Researcher: The target is the ATP-dependent Clp protease proteolytic subunit from Gammaproteobacteria.

Target sequence: IATLGGECSYGFTLYNFLMALPIPVHTHNLGTVESMGNIVFLAGERRTACRHSKFLFHPFHWYLNGSVDHSRTSEYAMSLDYDLQLYARIVGERTKNAEEKLEIEKYLTAAPRILDPAQALTAGMIHTVTTPLLEGEFVIHTVHS

Starting minibinder: MKKKKKIELTLIVSSLSSDSFEDILESIKELLAEVEEEEEETEKVPFVNGVLIIVKVTEEEEN

Co-folded model of the target and the binder:
Amino acid sequence: IATLGGECSYGFTLYNFLMALPIPVHTHNLGTVESMGNIVFLAGERRTACRHSKFLFHPFHWYLNGSVDHSRTSEYAMSLDYDLQLYARIVGERTKNAEEKLEIEKYLTAAPRILDPAQALTAGMIHTVTTPLLEGEFVIHTVHS
Amino acid sequence: MKKKKKIELTLIVSSLSSDSFEDILESIKELLAEVEEEEEETEKVPFVNGVLIIVKVTEEEEN
């Protein structure tokens, strides 16, 4: 059964891991950061984005497999509410010095939002709009299996 | 007595969504473990599902 809980769990886990590291963490957006990726991105102490990138917030969704009874439906609703509140709390804490506050609950329940880099800067998602860190001579090795 | 290592982690993201988080987490853990065993300046650069993970290690003397 696919659920929102699975996606959120991995994203919050990675966020918590990055926040616990005793070393500086930098996150840079070259393209698109969306949904729980926004949480992982916010773990960066230094956050930057290139000029033509975007941040996408959209409503949480569940994919229910088969029939569910009333008790199960109530359980999913509580889990969704908890994850929404946690998401909004993290965004608020990591962007607390922003001039404009993000309406996270609205984005996660009703109306999606895309931020361009200027809007992300004003909302505190990033500290600088800049060229990627890897410009110049770089050797990139793929480690994925 | 020992020189201090300065370790920095950078995530450069072309696409970041939930379906790659576990792979990213494991790659970061492996890279950081390797870096702690090395005594030289190094730059390790893996690529995981549209995320470029950079661990940069430099040595600085402390006076």
């Amino acid at each position: 059964i696919a659920t929102l809980g699975g996606e959120c769990s991995y994203g919050f886990t990675l966020y918590n891991f990055l926040m616990a590291l005793p070393i500086p963490v930098h996150t840079h957006n070259l393209g698109t950061v969306e949904s729980m990726g926004n949480i992982v991105f916010l773990a960066g102490e230094r956050r930057t984005a290139c000029r033509h990138s975007k941040f996408l917030f959209h409503p949480f969704h569940w994919y229910l497999n088969g029939s569910v009874d009333h008790s199960r439906t109530s359980e999913y609703a509580m889990s969704l509410d908890y994850d929404l509140q946690l998401y909004a709390r993290i965004v608020g804490e990591r962007t607390k010095n922003a001039e404009e506050k993000l309406e996270i609950e609205k984005y996660l329940t009703a109306a999606p939002r895309i931020l361009d880099p200027a809007q992300a800067l004003t909302a505190g998602m990033i500290h600088t709009v800049t060229t990627p860190l890897l410009e110049g001579e770089f050797v990139i090795h793929t480690v994925h299996s | 007595m020992k020189k201090k290592k300065k370790i920095e982690l950078t995530l450069i993201v072309s696409s970041l969504s939930s379906d790659s988080f576990e792979d990213i987490l494991e790659s970061i853990k492996e890279l950081l473990a390797e870096v702690e065993e090395e005594e030289e300046e190094t730059e390790k650069v893996p690529f995981v599902n549209g995320v470029l993970i950079i661990v940069k290690v430099t040595e600085e003397e402390e006076n």

Modeller: All structures and binding changes here are computed predictions rather than measurements.

Researcher: What does Lys29 to Trp do in the binder's helix?

Modeller: It is predicted to be neutral, so Lys29 stays. The starting design has no reliable pose; the tryptophan rests against target Phe17, but this aromatic contact brings no evident advantage.

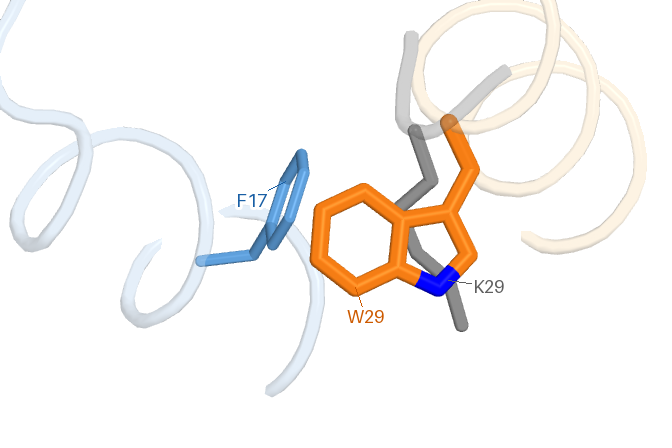
Lys29 to Trp is shown near target Phe17, with the old side chain gray, the new one orange and target residues blue. Throughout, dashed lines are the polar contacts of just the one model drawn; the discussion ignores those that don't recur across predictions.

Researcher: What about Ser15 to Lys with Asn49 to Leu, both in loops?

Modeller: Predicted binding is unchanged, and neither is kept. The binder cannot be placed reliably before or after, leaving no contacts to interpret.

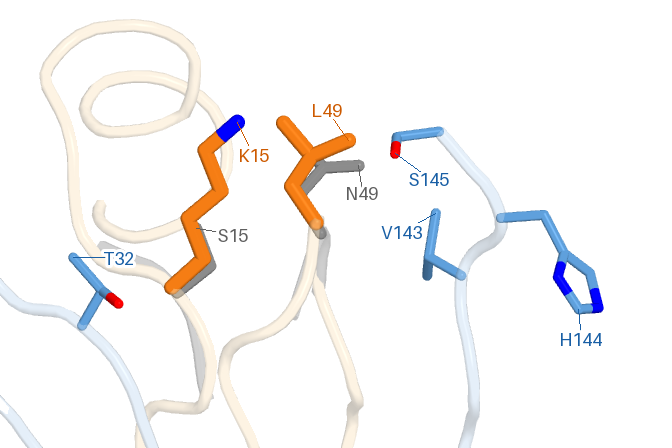
Ser15 to Lys and Asn49 to Leu appear with target Thr32, Val143, His144 and Ser145.

Researcher: And Glu43 to Ile, in the second strand?

Modeller: This is predicted to improve binding and becomes the best design so far. The binder now has a credible pose, although Ile43 only grazes target Glu135, Glu137 and Val139. Removing a negative charge near two glutamates may relieve repulsion.

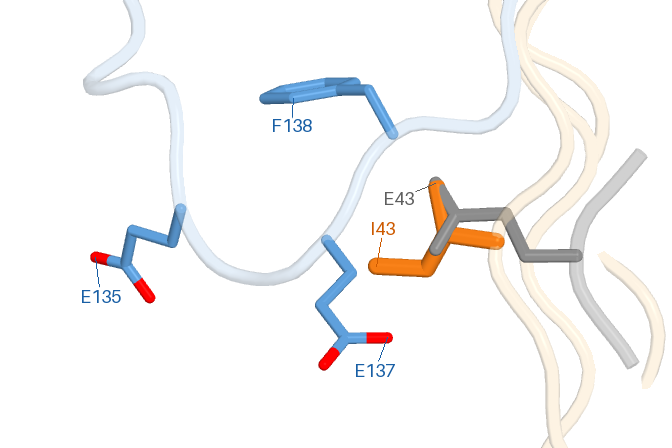
Glu43 to Ile is shown with target Glu135, Glu137 and Phe138.

Researcher: Building on that, how does Ile28 to Val fare in the helix?

Modeller: It is equivalent by the score, so Ile28 stays. Both side chains meet target Phe17, suggesting that the extra carbon matters little.

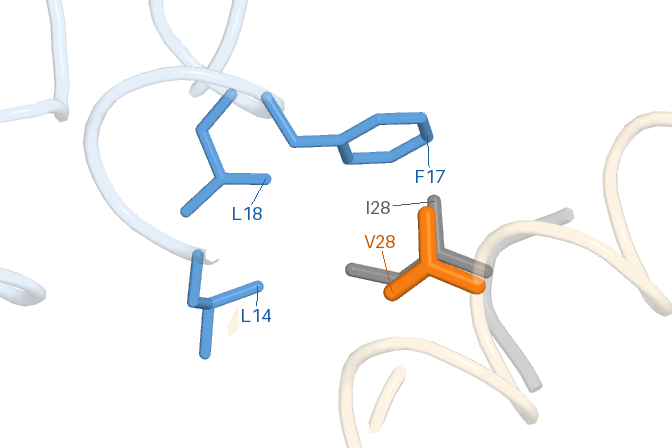
Ile28 to Val appears beside target Leu14, Phe17 and Leu18.

Researcher: What about Glu22 to Ile in the helix, with Phe47 to Thr in a loop?

Modeller: The pair is predicted to be neutral and is dropped. Ile22 lies against target Tyr10, which the glutamate only brushes, while position 47 trades a faint contact with target His141 for one with Val143.

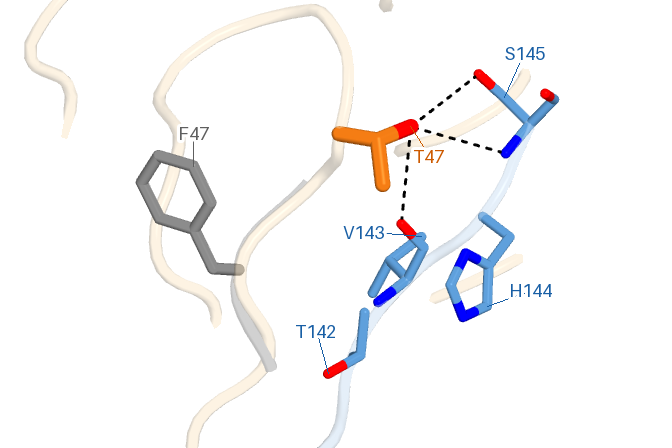
Phe47 to Thr is shown near target residues Thr142 through Ser145, with the old binder overlaid on the new pose.

Researcher: And Ile43 to Met?

Modeller: Predicted binding is similar, so Ile43 remains. Methionine loses the isoleucine's marginal contacts at no apparent cost, which fits the idea that removing the glutamate is what matters.

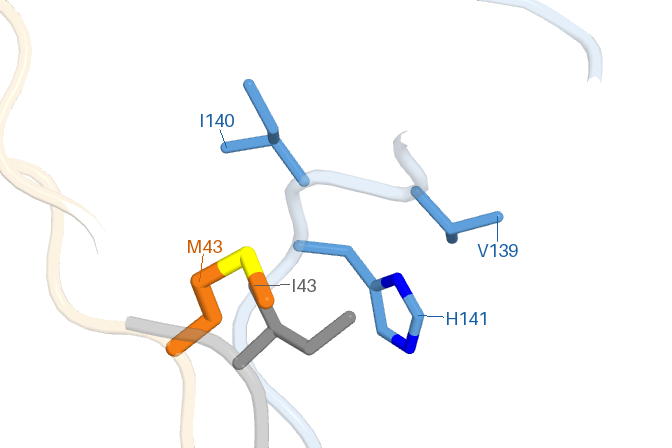
Ile43 to Met appears near target Val139, Ile140 and His141, with the old binder overlaid on the new pose.

Researcher: What happens with Leu11 to Tyr in the first strand and Ser27 to Gly in the helix?

Modeller: This variant is predicted to bind far worse and is rejected. Leu11 forms backbone hydrogen bonds with target His26 and His28 and sits against Thr27, whereas Ser27 has no lasting contact. With both mutations, no dependable pose remains. Tyrosine may crowd the paired strands, or glycine may destabilize the helix; their effects cannot be separated.

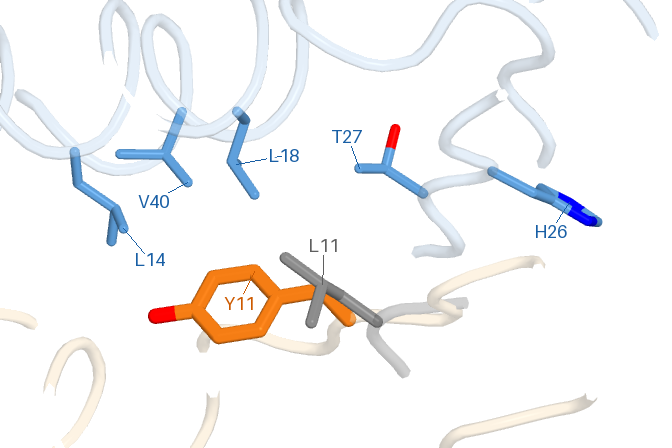
Leu11 to Tyr is shown among target Leu14, Leu18, His26, Thr27 and Val40.

Researcher: How about Ser15 to Tyr, with Leu25 to Trp in the helix?

Modeller: They are predicted to be neutral and are not kept. Where serine skims target Thr32, Tyr15 contacts Thr32 and Glu34 and hydrogen-bonds to the latter. Trp25 adds target Thr13 to the leucine's partners, Leu14 and Phe17. More contact does not mean better predicted binding here.

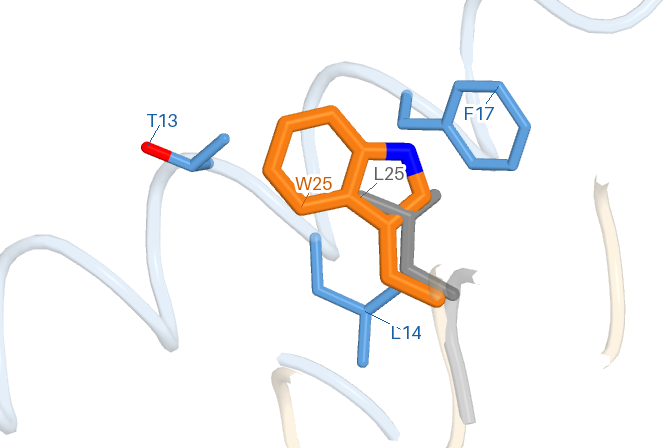
Leu25 to Trp appears with target Thr13, Leu14 and Phe17.

Researcher: And Glu34 to Met in the binder's helix, with Val45 to Ser in a loop?

Modeller: The variant is superior by the score, and both carry forward. Position 34 has no persistent target contact either way, and Ser45 gives up the valine's glancing contacts with target Phe138 through His141. Binder Glu22 settles against target Tyr10, but contacts at the mutated sites do not explain the gain.

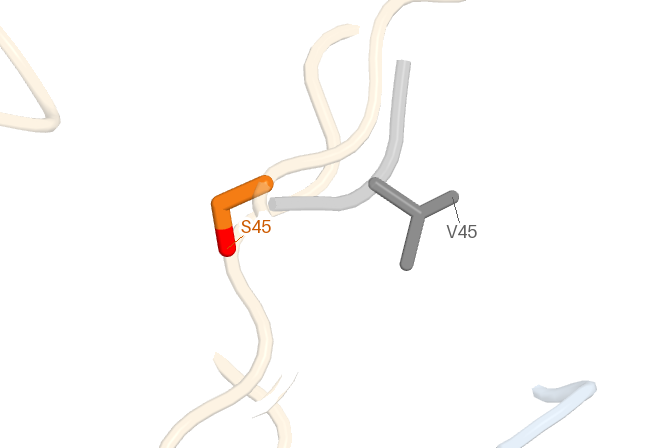
Val45 to Ser is shown with the old binder overlaid on the new pose and no target residue close enough to draw.

Researcher: What does Thr10 to Tyr do in the binder's first strand?

Modeller: It is predicted to be beneficial and is kept. Both residues lean on target His26, but an aromatic ring may cover the histidine better. Nearby, binder Glu8 gains contact with target Pro24 and a hydrogen bond to His26, and binder Leu11 reaches target Leu18.

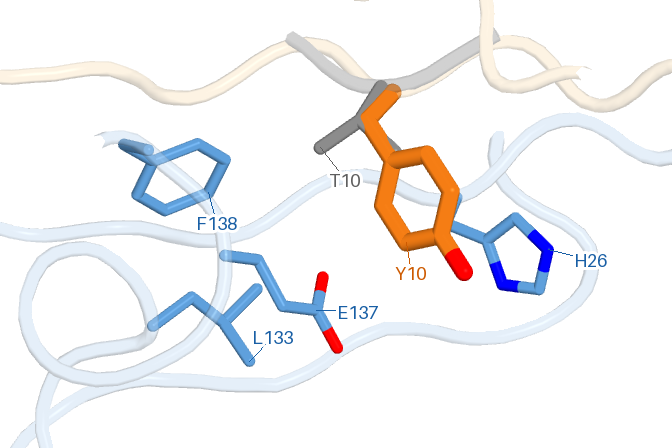
Thr10 to Tyr appears with target His26, Leu133, Glu137 and Phe138.

Researcher: On that same strand, what about Glu8 to Ile with Ile12 to Glu?

Modeller: They are predicted to impair binding and are discarded. Ile8 still touches target His26 but loses the hydrogen bond and the Pro24 contact. Glu12 keeps target His28 but loses Leu30, plausibly a poor partner for a charged group. Binder Ser18 also leaves target Glu7. Either mutation could be responsible.

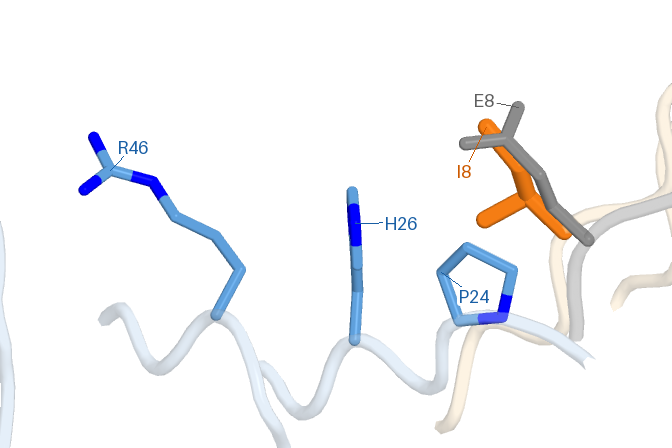
Glu8 to Ile is shown with target Pro24, His26 and Arg46.

Researcher: And Lys44 to Glu with Ile54 to Met, in the second and third strands?

Modeller: This variant is inferior by the score, so neither stays. Lys44 rests on target Ile140 and His141, which glutamate scarcely reaches. Met54 engages target Phe138 and Ile140, where isoleucine only grazes Phe138, and binder Tyr10 also gains Phe138. The loss at position 44 may outweigh those additions.

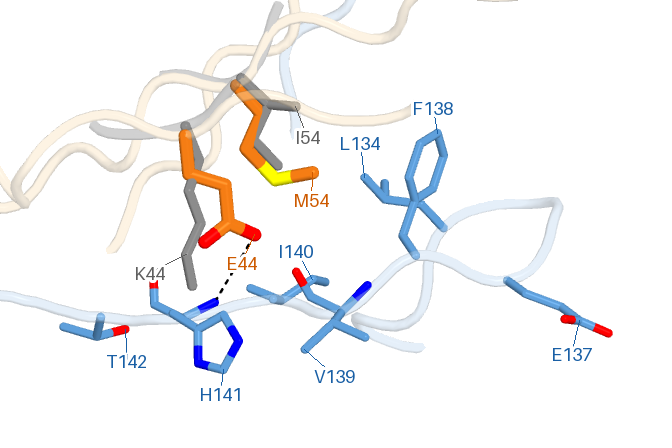
Lys44 to Glu and Ile54 to Met appear with target residues including Phe138, Ile140 and His141.

Researcher: What about binder Tyr10 to Phe, with Ser14 to Thr in the following loop?

Modeller: Predicted binding holds level, and neither is adopted. Phenylalanine keeps the contact with target His26, suggesting the hydroxyl is dispensable. Thr14 preserves the backbone hydrogen bond to target Thr32 and adds contact with Leu30.

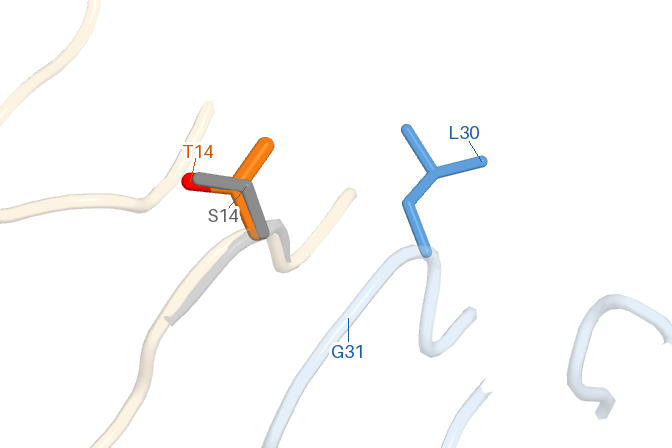
Ser14 to Thr is shown beside target Leu30 and Gly31.

Researcher: How does Leu25 to His fare?

Modeller: It is predicted to be neutral, so leucine stays. Histidine also touches target Leu14 and Phe17, so this site seems to tolerate some polarity. Binder Ile28 gains target Phe17, while binder Leu11 loses target Leu18.

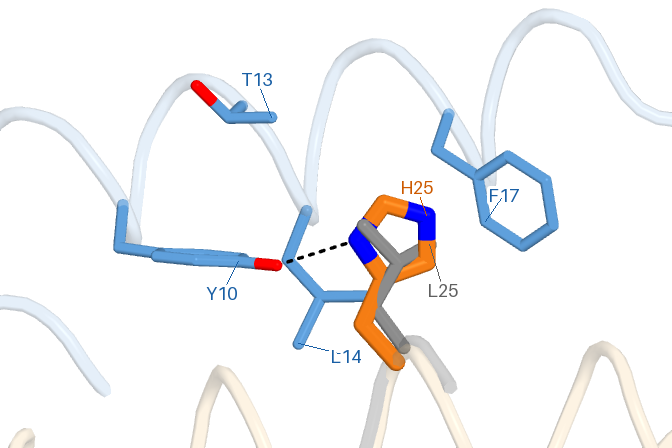
Leu25 to His appears with target Tyr10, Thr13, Leu14 and Phe17.

Researcher: And Ser15 to Asp with Leu25 to Phe?

Modeller: The variant is comparable by the score and is set aside. Position 15 still skims target Thr32, and Phe25 keeps the leucine's partners. Binder Val13 shifts from target Val33 to Asn29, while binder Leu16 and Ile28 gain target Phe41 and Phe17, respectively. Positions 15 and 25 again look permissive.

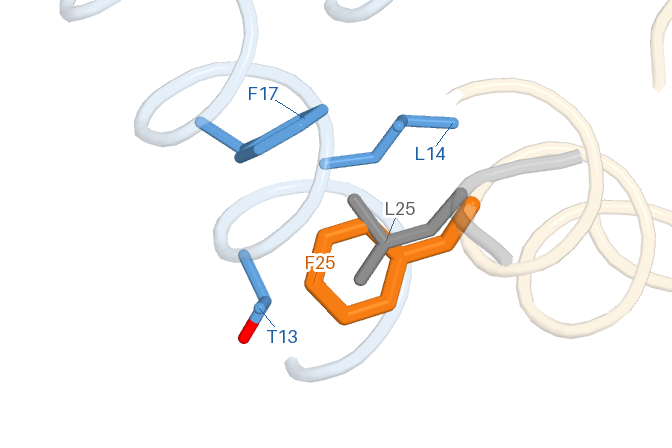
Leu25 to Phe is shown with target Thr13, Leu14 and Phe17.

Researcher: What about Ser18 to Asp in the loop, with Phe21 to Leu in the helix?

Modeller: This is predicted to bind better and becomes the best design so far. Asp18 keeps the contact with target Glu7, adds Met36, and hydrogen-bonds to Ser35 and the Met36 backbone. Binder Leu21 retains only target Tyr10, giving up Gly11, Leu14, Met36, Gly37 and Val40.

Elsewhere, binder Ser17 gains hydrogen bonds with target Glu34 and Gly37, and binder Leu32 meets target Phe17, while binder Leu11 and Leu16 lose target Leu18 and Val33, respectively. Aspartate suits the exposed backbone amides at a helix's start, and the smaller leucine may let the loop settle, but neither mutation is isolated.

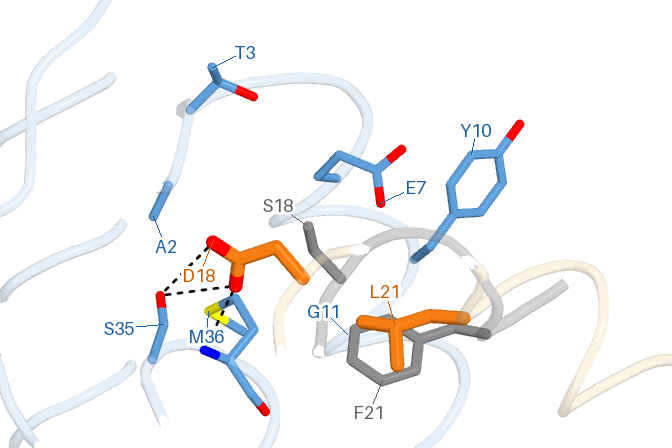
Phe21 to Leu and Ser18 to Asp appear with target residues including Glu7, Tyr10, Ser35 and Met36.

Researcher: And Val13 to Ala in the first strand, with Met34 to Lys in the helix?

Modeller: Together they are predicted to improve binding, and both are kept. Ala13 loses contact with target Val33 but preserves backbone hydrogen bonds with His28, Leu30 and Gly31. Position 34 remains off the interface, and binder Ser17 loses its bond to target Glu34. These contacts do not explain the gain, though alanine might ease crowding.

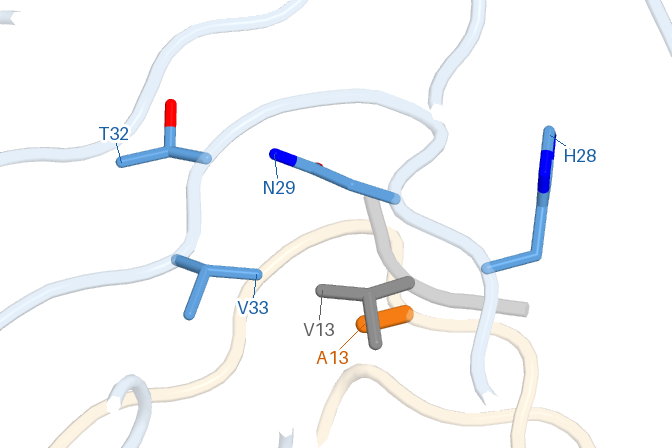
Val13 to Ala is shown with target His28, Asn29, Thr32 and Val33.

Researcher: What do the loop mutations Ser17 to Asn and Ser45 to Pro do?

Modeller: They are predicted to be deleterious and are dropped. Asn17 still touches target Glu34 but loses the backbone hydrogen bond with Gly37. Pro45, unlike serine, brushes target Ile140 through Thr142, and binder Leu16 and Ile54 gain target Val33 and Ile140, respectively. The lost bond or proline's rigidity could be the cause.

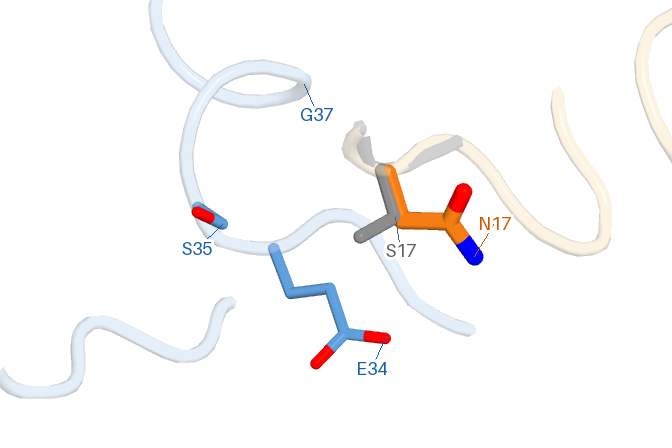
Ser17 to Asn appears with target Glu34, Ser35 and Gly37.

Researcher: And Ser17 to Gly?

Modeller: Predicted binding is about the same, so serine stays. Glycine loses contact with target Glu34 but keeps the Gly37 bond, suggesting that the backbone matters more here than the side chain.

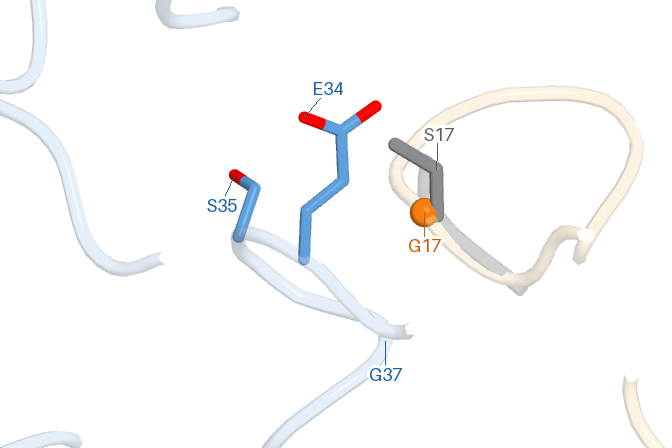
Ser17 to Gly is shown with target Glu34, Ser35 and Gly37.

Researcher: Which design is best overall?

Modeller: It combines Thr10 to Tyr, Val13 to Ala, Ser18 to Asp, Phe21 to Leu, Glu34 to Lys, Glu43 to Ile and Val45 to Ser. It is predicted to bind far better than the start, with a confidently modelled interface.

Final sequence: MKKKKKIELYLIASSLSDDSLEDILESIKELLAKVEEEEEETIKSPFVNGVLIIVKVTEEEEN

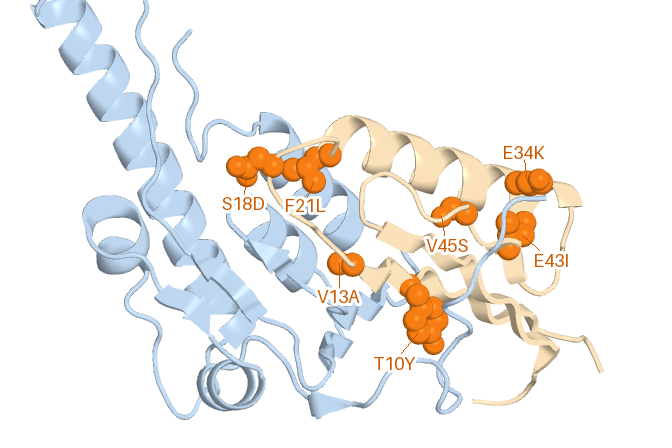
The final complex shows the target in pale blue, the binder in pale orange and side chains differing from the start as orange spheres.

Researcher: What does this target want from a binder?

Modeller: The predictions favor a strand that pairs with the target's own, through backbone hydrogen bonds from binder Leu9, Leu11 and Ala13 to the stretch from target Pro24 to Gly31. Binder Ser14, Leu16 and Ser17 extend that bonding to target Thr32, Glu34 and Gly37. Alongside, binder helix residues Leu21, Ile24, Leu25 and Leu32 provide nonpolar cover for target Tyr10, Leu14, Phe17 and Leu21.

Among binder side chains, single mutations support an aromatic ring at 10 and an uncharged residue at 43. Paired mutations suggest, less certainly, a hydrogen-bonding group at 8, a hydrophobic residue at 12, a small one at 13, and aspartate at 18 with leucine at 21. Extra bulk at 15 and 25 brings no predicted benefit.

The predictions disfavor tyrosine at 11 with glycine at 27, isoleucine at 8 with glutamate at 12, glutamate at 44 with methionine at 54, and asparagine at 17 with proline at 45. Overall, they favor side chains that leave the backbone pairing of the strand and loop intact.